# Redesigning a Two-Helix Binder for Heme Oxygenase

The target is the biliverdin-producing heme oxygenase from Fonsibacter.

Target sequence: MTFFDRLTKETDADRKRFFNRKIVSTVLKEGASKKLYVQYLEQAYHHVRYTCPLLKHAIAKINEKHNPIVHVFEEYVEEETGHEEWILNDIAFMGGDKEKVRQGNGDYPVRSMISYMYNTIDTVSPQSLLGMVFVLEGTSVNIATESAEAIAKSLNINTKKGFSYLLSHGKLDISHLDFYKNLVNTIQDKTIQDQIIDTAKMIYYLWGNMFDEIYNKYHQLKEAA

Starting binder sequence: QRPLTKNEQKIELFRQIMVVYKAKRKAEKELDALGGDDEALKAEIARLQAIYDELTRQANALN

This is the structural model for those sequences.
Amino acid sequence: MTFFDRLTKETDADRKRFFNRKIVSTVLKEGASKKLYVQYLEQAYHHVRYTCPLLKHAIAKINEKHNPIVHVFEEYVEEETGHEEWILNDIAFMGGDKEKVRQGNGDYPVRSMISYMYNTIDTVSPQSLLGMVFVLEGTSVNIATESAEAIAKSLNINTKKGFSYLLSHGKLDISHLDFYKNLVNTIQDKTIQDQIIDTAKMIYYLWGNMFDEIYNKYHQLKEAA
Amino acid sequence: QRPLTKNEQKIELFRQIMVVYKAKRKAEKELDALGGDDEALKAEIARLQAIYDELTRQANALN
Repeated sequence: MTFFDRLTKETDADRKRFFNRKIVSTVLKEGASKKLYVQYLEQAYHHVRYTCPLLKHAIAKINEKHNPIVHVFEEYVEEETGHEEWILNDIAFMGGDKEKVRQGNGDYPVRSMISYMYNTIDTVSPQSLLGMVFVLEGTSVNIATESAEAIAKSLNINTKKGFSYLLSHGKLDISHLDFYKNLVNTIQDKTIQDQIIDTAKMIYYLWGNMFDEIYNKYHQLKEAA
Repeated sequence: QRPLTKNEQKIELFRQIMVVYKAKRKAEKELDALGGDDEALKAEIARLQAIYDELTRQANALN
């Protein structure tokens, strides 16, 4: 059993709980209203804007400059630069106010997830960030294109405009997943392995709380209307 | 010069995979910028994919 296989197996329950959250399962089956989709994009902006800062923070904490993890995080910085702007553009296409979103803050679940990850890089290990990468990239491989298609269908939108972020992350293929797998299978330190798994479990939980908060706020506003 | 351990061989293979992957991603981005219409880039991507697949097969054999 490789480390990637162990990581996948030991996070299975957390992943199932994530996919069983009501907004996650509902969007895949029924799509979303414009308002609900914009609320998702707002929270996504507020965690995605930290992707490159978190990677750079982890790079700065790794002492071995020839560590293959450093090189992968540098590649991810290059790949992920500007993706938060794609989200703001998608918000604007949907009729949202992208500058209000840029100037605002994420909800408590998003802020908790980002604060957790910075603290974990500082006090546990910078390699723990691979757990967050596993969760966010692995979810994109599974559902980002399907979600974009379901939402576009439910909104009767025939263009890819407004879905730039989801579609860019739904283009992941088997070679992209194999790239991550090949990296993590070089990690032999059991303490580092355990820290990556623990982080992945926590990110499933915290990121899932973002979706629960979006659902609760959406239905609270709907009932008040 | 001592022989590489199994894990040192995996790390070396992974460095080679990184080089090929980055080249493939660069070519894919260039092709997208041209609207998917460039036969030389398509051929380059296919060649890089074949190298990537072979290096990945070798890495998996060390697991």

No laboratory binding measurements support anything below: the structures and the verdicts on binding were both computed, and they should be read as predictions.

## M18L

The first mutant carried one substitution, M18L, in the binder's first helix. It was expected to be a stronger binder than the starting design, and it became the new reference. M18 had packed against the target's H71 and F179, and L18 packed against the same two residues. One hydrophobic side chain had replaced another of similar size, so the contacts alone do not explain the gain.

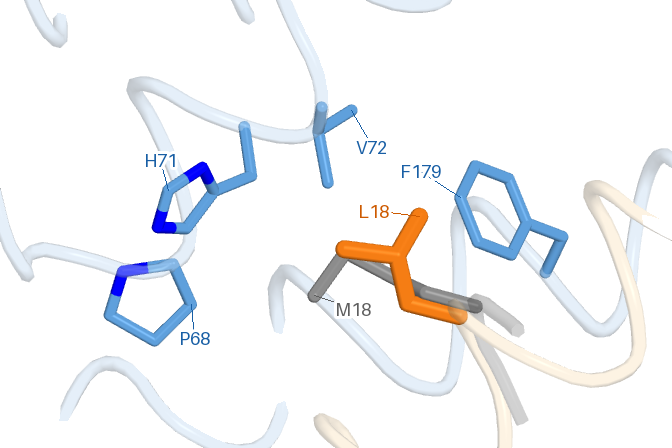
Close-up of M18L with the old side chain in gray, the new one in orange and the target's P68, H71, V72 and F179 in blue. Only one of the repeated predictions is pictured each time, with dashes for its possible hydrogen bonds; the text follows the consensus of the predictions, so the two can differ.

## R25L and K29R

The next mutant combined R25L and K29R, both on helix 1 of the binder. It was expected to be a far weaker binder than the reference, which stayed in place. In the reference, R25 and K29 each formed a salt bridge with the target's E79. R29 kept that bridge, while L25 made only slight contact with E75 and E79. The likely reason is that leucine has no charge to offer these acidic residues, although the pair was not tested separately.

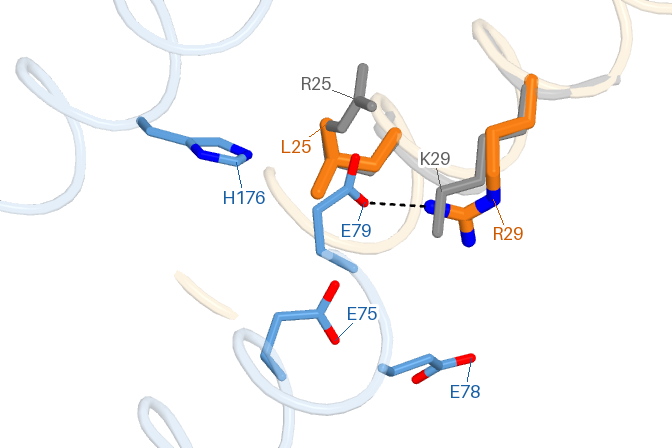
Close-up of R25L and K29R with the target's E75, E78, E79 and H176.

## Y21Q

Here a single substitution, Y21Q, fell in the middle of helix 1. The mutant was expected to be a much weaker binder, so the reference did not change. Y21 had packed against E75 and F179 of the target. The position of Q21 could not be predicted reliably, so its contacts cannot be read. Glutamine lacks an aromatic ring, which probably left F179 with a poorer partner.

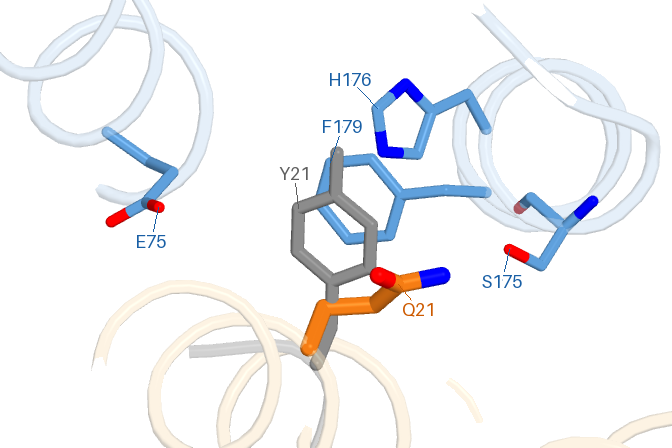
Close-up of Y21Q, laid onto the earlier design's pose, with the target's E75, S175, H176 and F179.

## Y52S

Y52S, also tested alone, moved attention to the binder's second helix. This mutant too was expected to be a far weaker binder, and the reference was kept. The side chain of Y52 had hydrogen-bonded to the target's backbone at S175 and F179 while packing against S175 and D178. S52 had no reliably predicted placement. Serine keeps a hydroxyl group but is much smaller, so it was probably too short to replace tyrosine.

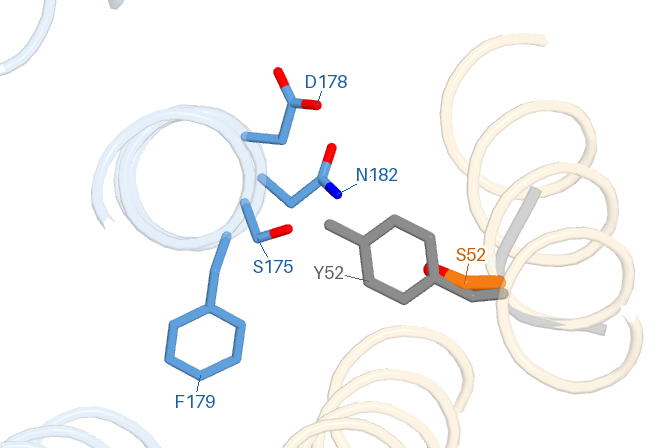
Close-up of Y52S with the target's S175, D178, F179 and N182.

## I17T, R25K and E28S

Three helix 1 substitutions came together in this mutant: I17T, R25K and E28S. It was expected to be a far weaker binder than the reference and was set aside. I17 had packed against the target's N182, whereas T17 only grazed F179 and N182. K25 still lay against E79 but lost the salt bridge, and the unchanged K29 lost its own bridge to E79 as well. Y21 gained a hydrogen bond to E79. E28 had sat near the target's D173, a pairing of like charges, and S28 made no lasting contact. The weakened charge pairing at E79 may have mattered most, but the three changes cannot be separated.

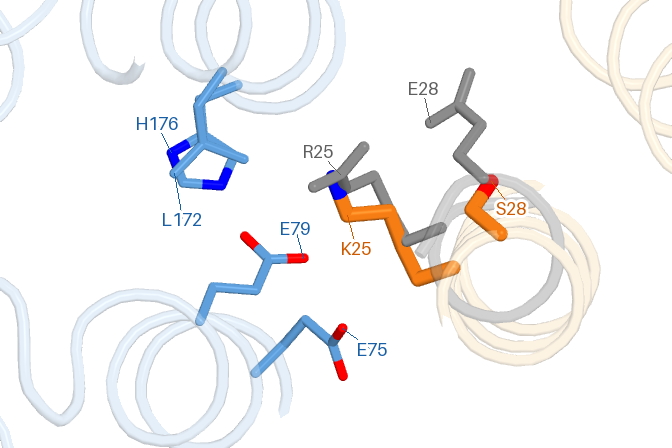
Close-up of R25K and E28S with the target's E75, E79, L172 and H176.

## F14A and R25Q

F14A and R25Q, again on helix 1, made up the next mutant. It was expected to be a much weaker binder, leaving the reference as it was. F14 had filled a pocket formed by the target's P68, V72, F179, N182, L183 and T186, and R25 had bridged to E79. Neither replacement could be placed with confidence. Alanine is far smaller than phenylalanine and would be expected to leave that pocket largely empty, though R25Q may share the blame.

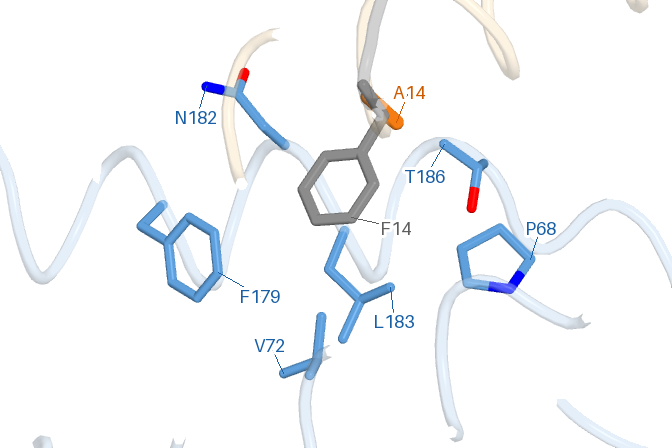
Close-up of F14A, laid onto the earlier design's pose, with the target's P68, V72, F179, N182, L183 and T186.

## I17Y and Y52L

This mutant paired I17Y on helix 1 with Y52L on helix 2. It was expected to be a weaker binder, by a plain rather than a large margin, and the reference held. Y17 packed against both F179 and N182 of the target, where I17 had reached only N182. L52, however, made no lasting contact, and the hydrogen bonds of Y52 to the backbone of S175 and F179 were gone. N63 also stopped packing against T2. Leucine cannot form side-chain hydrogen bonds, which may explain the loss, but I17Y was not tested alone.

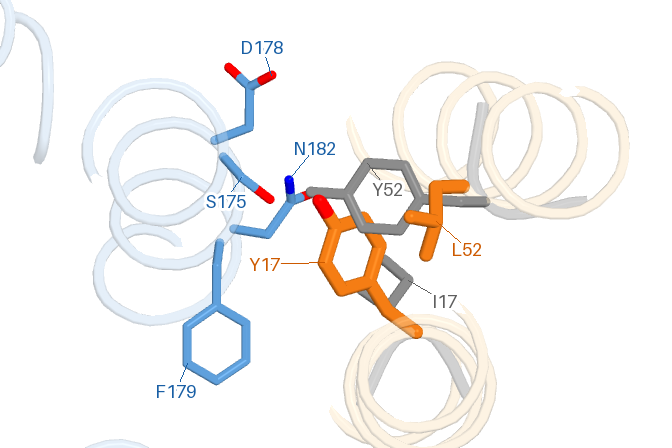
Close-up of I17Y and Y52L with the target's S175, D178, F179 and N182.

## F14L, R25E and E28Q

F14L, R25E and E28Q were introduced together on helix 1. The mutant was expected to be a far weaker binder than the reference, which was retained. None of the three new side chains had a dependable predicted position. In the reference, F14 occupied its pocket, R25 bridged to E79 and E28 lay near D173. Placing a negative charge at position 25, opposite the acidic E79, probably caused repulsion, but the contributions cannot be divided.

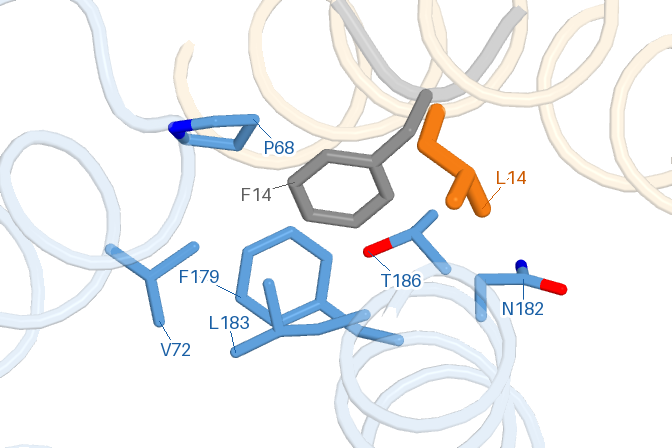
Close-up of F14L, laid onto the earlier design's pose, with the target's P68, V72, F179, N182, L183 and T186.

## I17Q

I17Q was a lone substitution on helix 1. Its mutant was expected to be a much weaker binder, and the reference stayed. Q17 gained a hydrogen bond to the target's N182, where I17 had simply packed. N7 also gained one, to the backbone of T186. Against this, F14 no longer packed against T186, and T56 lost its hydrogen bond to N182. A polar side chain probably suited this spot less well than a hydrophobic one, even with a new hydrogen bond.

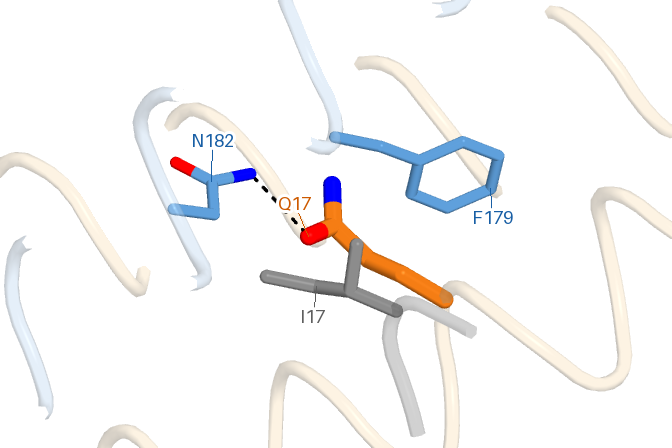
Close-up of I17Q with the target's F179 and N182.

## K29L and Q49L

The next mutant joined K29L on helix 1 to Q49L on helix 2. It was expected to be a far weaker binder, and the reference was unchanged. K29 had formed a salt bridge with the target's E79, while Q49 had only brushed S175. Neither leucine could be placed reliably. Removing the positive charge near E79 is the likelier cause, given how little Q49 had been touching.

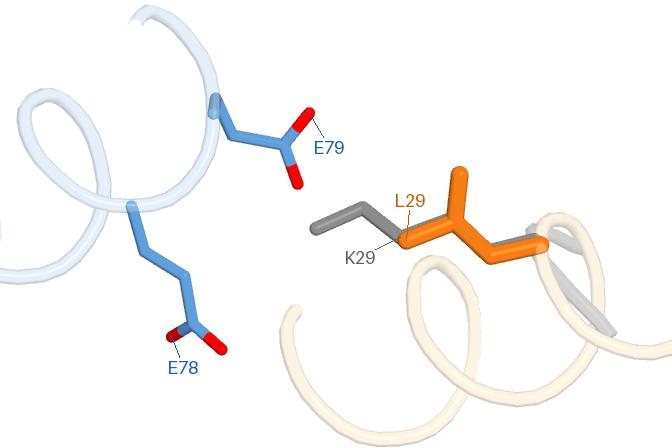
Close-up of K29L, laid onto the earlier design's pose, with the target's E78 and E79.

## Y21F and R25S

Y21F and R25S were both helix 1 substitutions. Together they gave a mutant expected to be a far weaker binder than the reference, which carried on. Y21 had packed against the target's E75 and F179, and R25 had bridged to E79. The new side chains had no confident placement. Phenylalanine keeps the ring but not the hydroxyl, while serine loses the charge; the latter may be the greater loss, though this mutant cannot settle it.

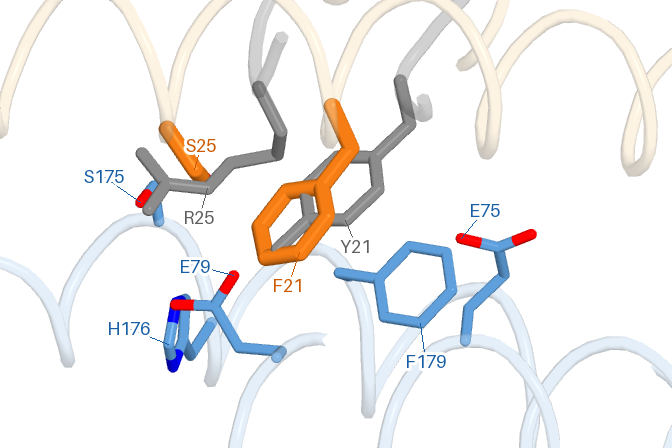
Close-up of Y21F and R25S with the target's E75, E79, S175, H176 and F179.

## K29R, Y52F and T56E

This mutant carried K29R on helix 1 with Y52F and T56E on helix 2. It was expected to be a much weaker binder, so the reference remained. R29 formed salt bridges with both E78 and E79 of the target, where K29 had reached only E79. F52 still packed against D178 but lost the hydrogen bonds to the backbone of S175 and F179. E56 kept the hydrogen bond to N182 but brought a negative charge close to D178. That repulsion may have contributed, alongside the loss at position 52.

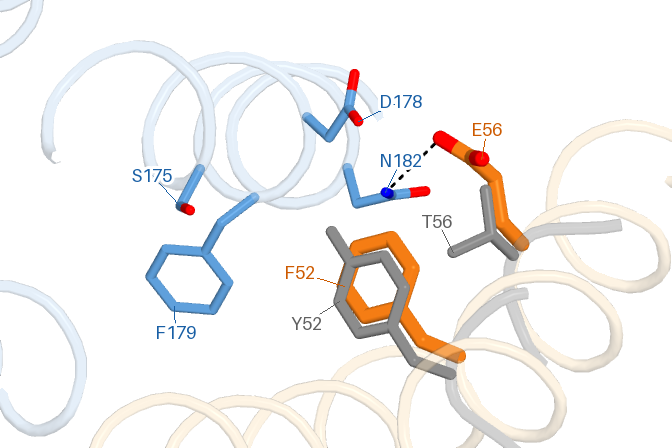
Close-up of Y52F and T56E with the target's S175, D178, F179 and N182.

## N7D, R15F and A61K

N7D and R15F on helix 1 were combined with A61K on helix 2. The mutant was expected to be a stronger binder than the reference, and all three substitutions were carried forward. R15 had hydrogen-bonded to the target's backbone at H66, whereas F15 packed against H66, P68 and H71. D7 packed against Q188 just as N7 had, and position 61 made no lasting contact before or after. The broader hydrophobic, aromatic contact of F15 is the most visible candidate for the gain, but it was not isolated.

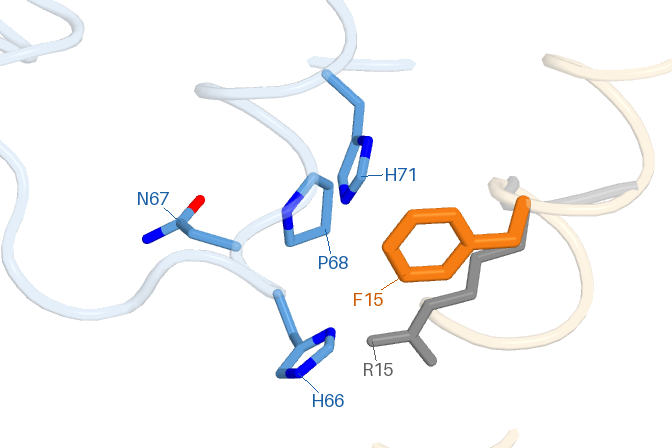
Close-up of R15F with the target's H66, N67, P68 and H71.

## D32E and A59Q

D32E, late in helix 1, was paired with A59Q on helix 2. This mutant was expected to be a stronger binder, and it became the new reference. D32 had barely met the target's K171, and E32 made no lasting contact. Q59 lightly touched N182 and T186, where A59 had touched nothing steadily, while Y52 stopped packing against D178. These small shifts do not explain the improvement.

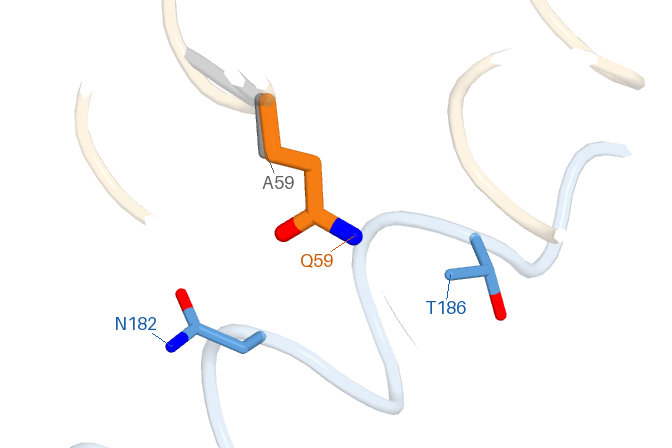
Close-up of A59Q with the target's N182 and T186.

## K10Q, Y52N and N63W

K10Q on helix 1, Y52N on helix 2 and N63W at the binder's end were tested together. The mutant was expected to be a far weaker binder, and the reference was kept. W63 packed against the target's T2, F3, N185 and Q188 and hydrogen-bonded to the backbone of N185, far more than N63 had managed with T2 alone. Q10 touched the same residues as K10, only lightly. N52, though, made no lasting contact, where Y52 had hydrogen-bonded to D178, N182 and the backbone of F179. The smaller, ringless asparagine probably could not replace tyrosine, and the gains at position 63 did not make up for it.

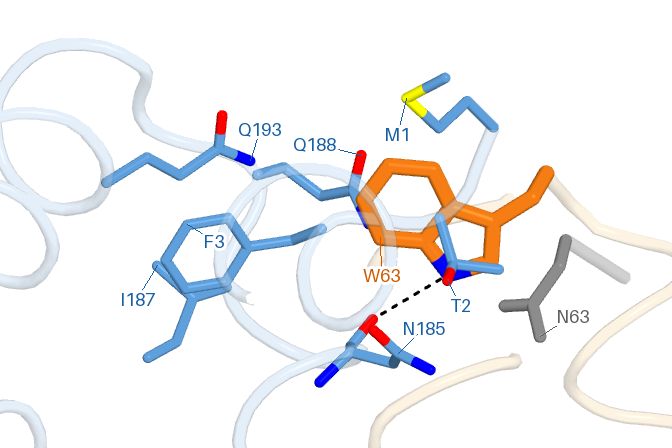
Close-up of N63W with the target's M1, T2, F3, N185, I187, Q188 and Q193.

## The best design

The best design was the reference carrying M18L, N7D, R15F, A61K, D32E and A59Q. It was expected to be a far stronger binder than the starting design.

Final binder sequence: QRPLTKDEQKIELFFQILVVYKAKRKAEKELEALGGDDEALKAEIARLQAIYDELTRQQNKLN

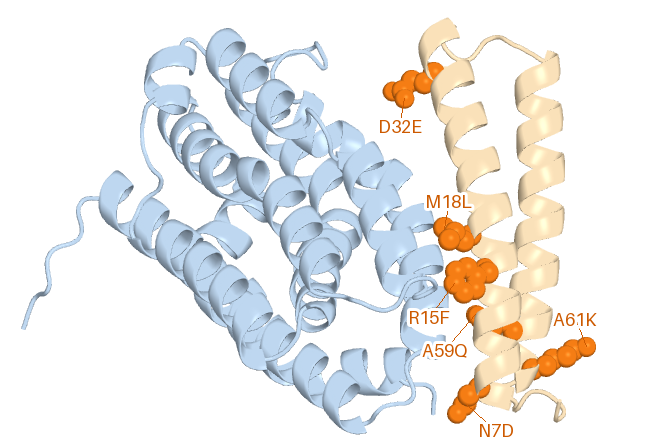
The whole final complex, with the target in pale blue, the binder in pale orange and the side chains that differ from the start as orange spheres.

## What this target wants from a binder

The predictions favored a hydrophobic face on helix 1. Position 14 appeared to want a large aromatic side chain for the pocket around P68, V72, F179 and L183; alanine and leucine both fared badly there, though always alongside other changes. Position 17 favored isoleucine, and glutamine failed there on its own. Leucine suited position 18, and phenylalanine at position 15 came with a predicted gain, shared with two other substitutions.

Tyrosine was favored at positions 21 and 52. Y21Q and Y52S each failed alone, and no other replacement at either site appeared in an improved mutant. At position 52, both the ring and its hydrogen bonds seem worth keeping.

Near the acidic E79, the predictions favored positive charge at positions 25 and 29. Every change at position 25, even to lysine, accompanied a large predicted loss, but never alone. Arginine at position 29 preserved the salt bridge, yet its own effect remains unknown.

What to avoid, then, is a polar side chain at position 17, a small one at 14 or 52, and lost or reversed charge facing E79. New contacts at the edge, such as those of W63, should not be bought by giving up Y52.